Designing a minibinder against a YtkA-like domain

The target is the YtkA-like domain-containing protein from a Planctomycetota bacterium.

Target sequence: MRHSTRILSACLVLNCLWLGACSDKEQDPQGQSPAGQTPTDKAQRSPTLKANANAQGFQLELITSPHPIPLNKDFSLRFRLLDASGQPLDDSLEHITLDADMPEHGHGMKVAPVLSQDKGWIEATPLLFHMPGIWEIYVDHTQGHVTERAQLSFRVF

Starting binder: QIDLESIDFEELSDETFYALSYLFRRRFRAELGQGGSVPFADFDYDNSELAAEFGEAFESLDYESFQRLYARFRKYKQVFRARAAAEAAAQ

Co-folded model of the target and the binder:
Amino acid sequence: MRHSTRILSACLVLNCLWLGACSDKEQDPQGQSPAGQTPTDKAQRSPTLKANANAQGFQLELITSPHPIPLNKDFSLRFRLLDASGQPLDDSLEHITLDADMPEHGHGMKVAPVLSQDKGWIEATPLLFHMPGIWEIYVDHTQGHVTERAQLSFRVF
Amino acid sequence: QIDLESIDFEELSDETFYALSYLFRRRFRAELGQGGSVPFADFDYDNSELAAEFGEAFESLDYESFQRLYARFRKYKQVFRARAAAEAAAQ
């Protein structure tokens, strides 16, 4: 049952396309994070961005300061992991990992931020995204041997 | 064809480490469904036959096997990143 996510959703009407799927390089699903990065944002307000972890392990809420994320200047994150009831997970910071990477370059942050907790929120500072382009931020929660990840992408100009 | 569980992360070349990092990101993205960013589809991690063969083996992993492999890779990734940061600071 491999590829159950993308097999051949049986586009029977158009199976002349060999699985209804063009090559993967021609698919361009909309995976951009909601809102927050649009030119129509009001000044002064950073949006709360949301993503679900794999396996429904938690929902991520994340805020950047400033917004949008600046090129090559320090910024900070405020984020939390919510359980199914919408309450912050009650777990130690040692089980939570914040990371970021540029998928086009394979390069991550040069210096890890310091994490601290504040009433169910986690604050991370300072972060520095030194190159323009697409950055992905990863928030991992590890319990035992299992890691669940939520992620968001950002364009840095 | 490649036995991913037999990989010795301590002896990875930098090229293989980057290829695996990419494949783990792709597998997590698949586990997320539509969450996160859309990767640029024209990145070609398949420039080497090794990266292409790793890709097929990754697609066949069940979730528990994927998690076991990632737990091992996570430990090495921290070491690799610390080394890379130290070298950049020295330059």

All structures and binding effects described here are computed predictions, not measurements.

Is the Y70D/A85T candidate predicted to bind better than the starting design? Result: No, far worse. Binder Y70, on helix 3, lies against target T147 and hydrogen-bonds to R149, while A85 has no lasting contact. The candidate cannot be placed reliably on the target. Losing the aromatic ring is a plausible cause, though the changes are not tested separately.

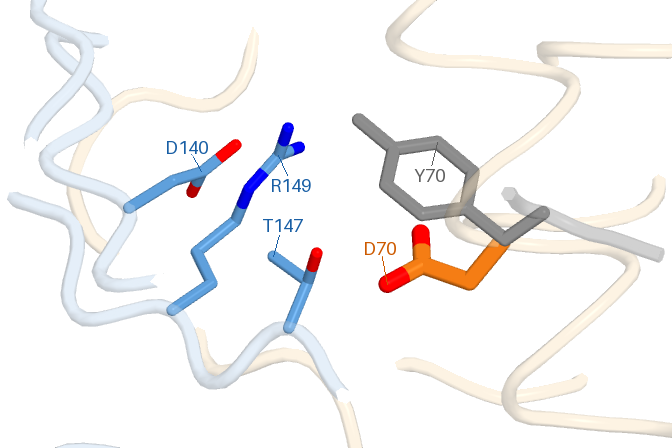
Y70D beside target D140, T147 and R149, with the old side chain gray, the new one orange and target residues blue. Here and below, any dashes link polar atoms that lie close in one sampled model; a bond that most other predictions lack is treated as absent in the text.

Is complex formation favored or disfavored by F40W? Result: Neither; predicted binding is about the same. Binder loop residue F40 grazes target E104, and tryptophan grazes both P103 and E104 in a shifted pose. The larger ring seems too peripheral to matter, and the starting design remains the running best.

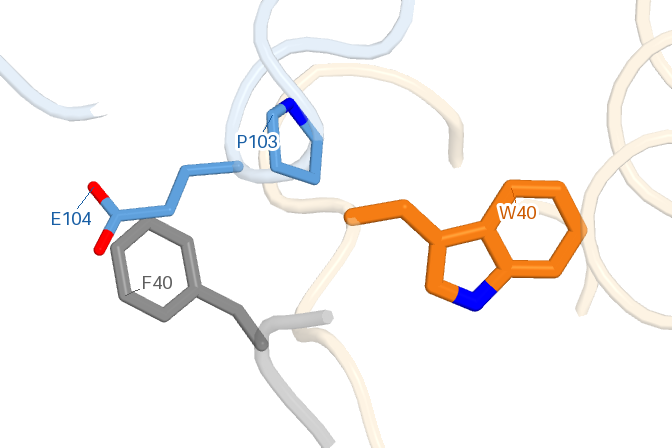
F40W beside target P103 and E104.

What is the expected effect of F28Y/R29L? Result: It is expected to diminish binding. On binder helix 1, F28 rests against target R149, and R29 forms a salt bridge with E136. No dependable pose emerges for the candidate, so neither the added hydroxyl nor the lost charge can be singled out.

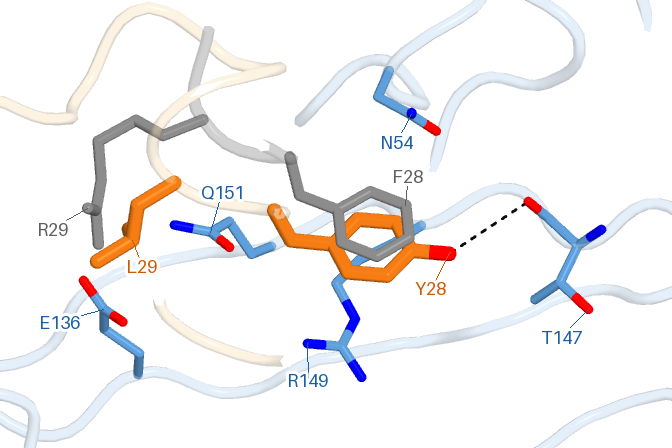
F28Y/R29L near target E136, R149 and Q151.

What is the likely outcome of F40M/Y63F? Result: Probably diminished binding. Methionine replaces the binder's loop ring near target E104, and phenylalanine removes the helix 3 hydroxyl that hydrogen-bonds to target N54. Either could contribute, but the new pose is too uncertain to say.

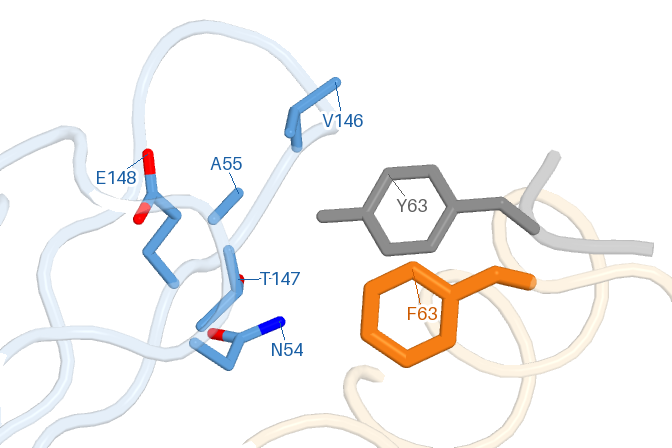
Y63F near target N54, V146 and T147.

Does F28E/F40V make a better binder than the running best? Result: No, it is predicted to be far poorer. Glutamate at binder position 28 could in principle pair with target R149, yet no convincing pose appears. Removing two aromatic rings, one on R149 and one near E104, may cost more than a charge can repay.

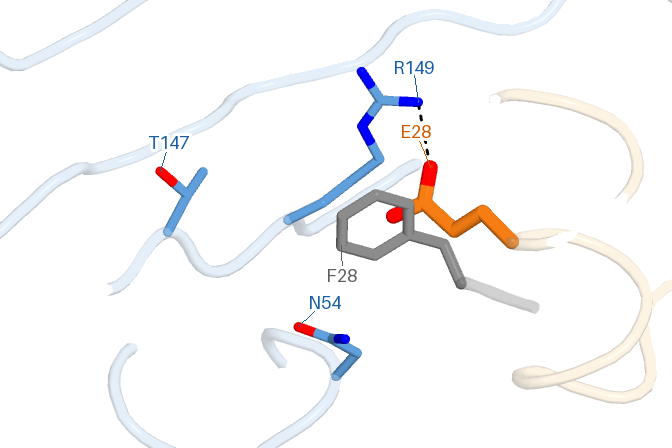
F28E near target N54, T147 and R149.

Do the predictions favor complex formation with S48P/A71L? Result: Yes, and this becomes the running best. Binder A71, on helix 3, only brushes target H145, whereas leucine reaches far enough to sit against it. Position 48, on helix 2, has no steady contact before or after. The pose shifts: binder R74 trades contact with target T142 for T97 and a salt bridge to D140, and binder K77 gains a bridge to D101 and escapes the like charge of R149. Binder Y63 loses its bond to target N54. Leucine offers the more direct explanation, but proline may contribute.

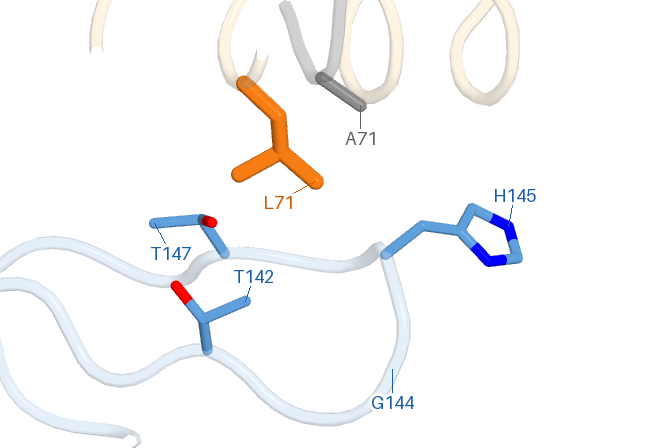
A71L beside target T142, G144, H145 and T147.

How is E64Q/K77M expected to affect binding? Result: It should weaken it. Both sit on binder helix 3. K77 bridges target D99 and D101, while uncharged methionine merely grazes D99. Position 64 loses its faint touch on target H145, and binder R74 loses its bridge to D140 as the pose moves. This acidic patch appears to prefer a positive partner.

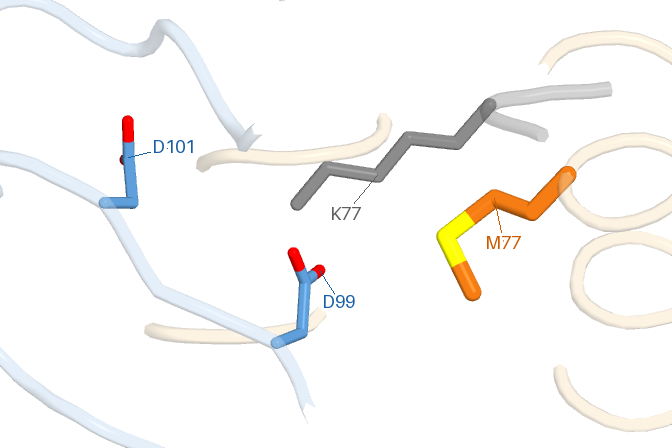
K77M beside target D99 and D101.

What outcome is expected from Y22F/A88E? Result: Probably improved binding, so both changes carry forward. Binder A88, late in helix 3, has no steady contact, but glutamate forms a salt bridge with target K110. Position 22, on helix 1, shows no steady contact with either ring here, and binder Y18 loses target H107. The new charge pair may help, although it is not isolated from Y22F.

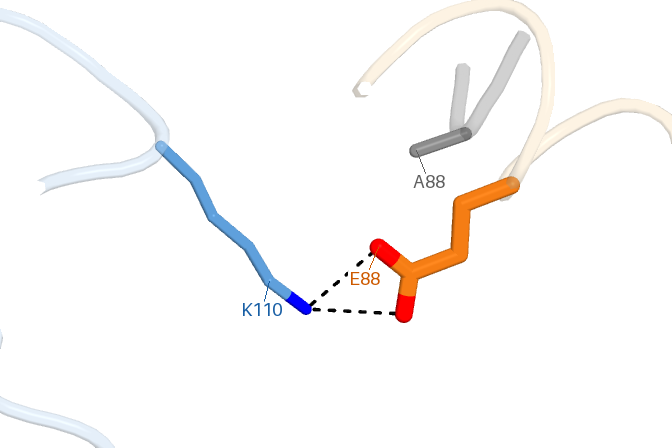
A88E beside target K110.

Is the P39L candidate a better binder than the running best? Result: No, it is predicted to be poorer. Binder loop residue P39 lightly touches target S153, and leucine loses that contact. Binder Y18 also loses target G106, R25 exchanges contact with P103 for D101, and R81 loses a bridge to D101. Proline's rigidity may matter more than its own small contact.

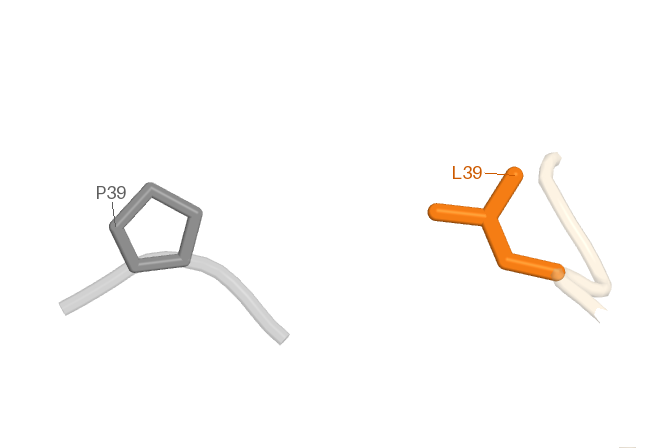
P39L, with no target residue close enough to be drawn.

Is the modelled complex favored or disfavored by R29E? Result: Favored, and this is the new running best. Binder position 29 gives up its salt bridge with target E136 and only skims Q151. In the shifted pose, binder R25, a helical turn away, takes over E136. Binder Y18 regains target H107, and Y45 settles against E104. Removing a competing arginine plausibly allows a better overall fit, so an existing salt bridge is not always worth keeping.

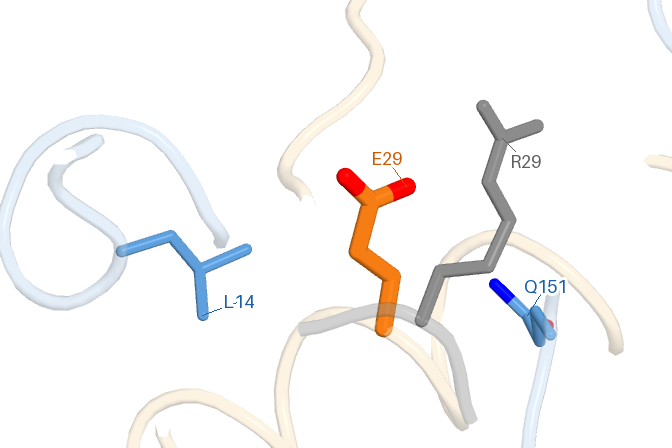
R29E near target L14 and Q151.

What effect should E29R/K75E have? Result: It is expected to diminish binding greatly. Binder R29 reclaims target E136, R25 loses it, and binder loop residue F43 leaves P103 and I134 as the pose shifts. This supports the idea of competing arginines. Position 75, on helix 3, has no steady contact either way, though its charge reversal may add to the loss.

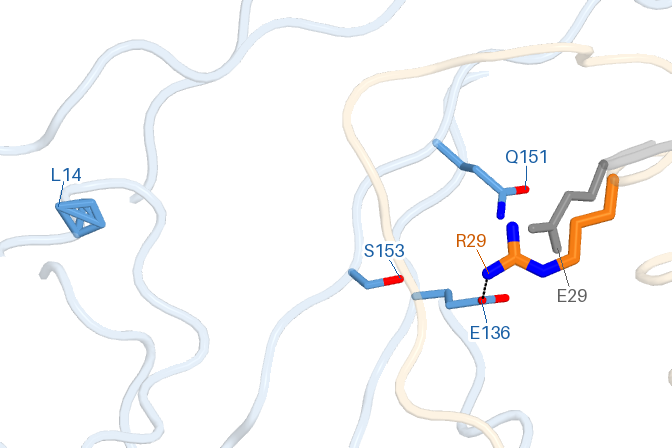
E29R near target E136, Q151 and S153.

What is the expected outcome of D46M? Result: Probably weaker binding. Binder loop residue D46 lies against target H105, hydrogen-bonds to it, and makes a backbone-to-backbone bond with E104. Methionine keeps none of these. The pose shifts and binder F43 loses target I134, with new contacts elsewhere apparently insufficient. The short polar side chain seems to anchor this loop.

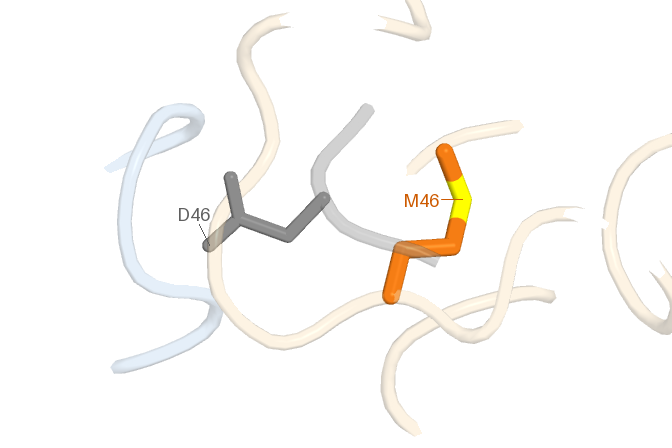
D46M, with no target residue near enough to be shown.

Does E29R/V38E bind better than the running best? Result: No, the prediction is poorer. Binder R29 again takes target E136, R25 moves to D101, and F43 again loses P103 and I134. Binder loop position 38 has no steady contact in either form. The same losses with a different accompanying change point toward R29.

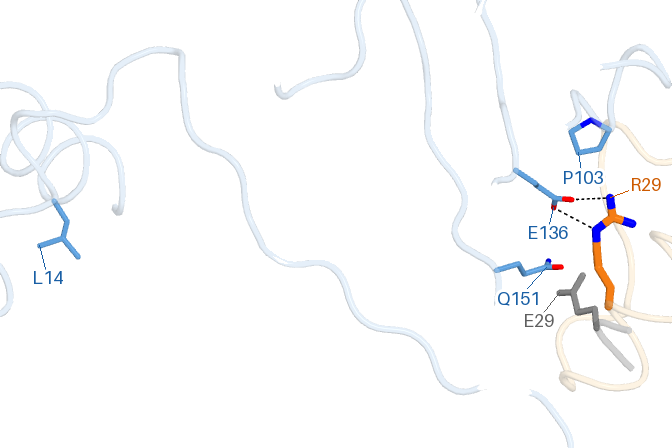
E29R near target P103, E136 and Q151.

Is complex formation helped or hindered by R26Q/L32R? Result: Hindered, according to the prediction. On binder helix 1, position 26 makes no steady contact before or after, while L32 nestles against target A53 and N54. Arginine keeps N54 and hydrogen-bonds to the backbones of N52 and R149. However, the pose shifts, binder F43 loses target I134, and D46 loses its bonds to E104 and H105. The new bonds may come at the loop's expense.

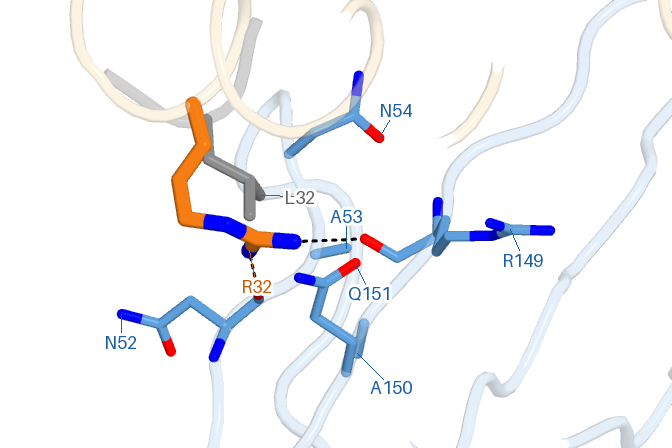
L32R near target N52, A53, N54 and R149.

What is the expected effect of R25Y/E64K? Result: Much weaker binding is expected. Binder R25 bridges target E136 and leans on Y138. Tyrosine keeps Y138 and adds P103 but cannot form the bridge. Position 64 loses its slight contact with target H145, and binder F43, Y45 and D46 all lose contacts in the shifted pose. The missing bridge is a likely cause, though E64K may share responsibility.

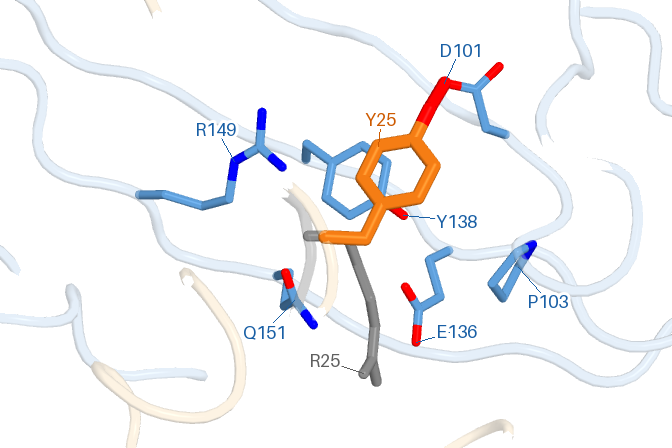
R25Y near target P103, E136 and Y138.

What outcome should F28I/E64K give? Result: Probably greatly diminished binding. Branched isoleucine replaces the binder's flat ring on target R149, and lysine reverses the charge near H145. The model finds no trustworthy pose. Both changes remain suspects, since every candidate altering either position fares worse and none alters just one residue.

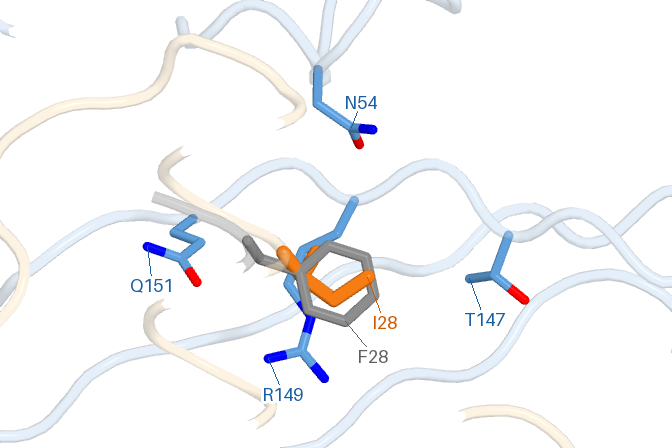
F28I near target N54, T147, R149 and Q151.

The overall best carries Y22F, R29E, S48P, A71L and A88E. It has a confidently modelled interface and is predicted to bind far better than the starting design.

Final binder: QIDLESIDFEELSDETFYALSFLFRRRFEAELGQGGSVPFADFDYDNPELAAEFGEAFESLDYESFQRLYLRFRKYKQVFRARAAAEEAAQ

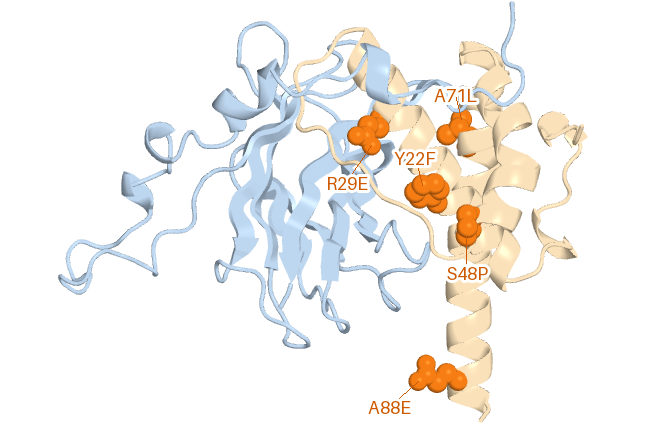
The final complex, with the target pale blue, the binder pale orange and side chains that differ from the start as orange spheres.

The predictions favor positive binder side chains facing the target's acidic strand residues: R25 at E136, R74 at D140, K77 at D99 and D101, and R81 at D99. They favor aromatic or nonpolar side chains around these, with binder F28 on target R149, L32 on A53 and N54, Y70 across D140, T147 and R149, and L71 on H145. Binder Q67 adds a hydrogen bond to the backbone of target T147.

Along the target loop from P103 to H107, the favored binder offers the rings of Y18, F22, F43 and Y45, plus the short, hydrogen-bonding D46. Binder E88 is retained, although its bridge to target K110 is not among the final model's contacts.

The clearest things to avoid, each tested alone, are arginine in place of glutamate at binder position 29, leucine at 39 and methionine at 46. Evidence from paired changes also argues against replacing binder R25, F28, L32, E64, Y70 or K77. The predictions generally disfavor gaining a local contact when it pulls binder F43 and D46 away from the target.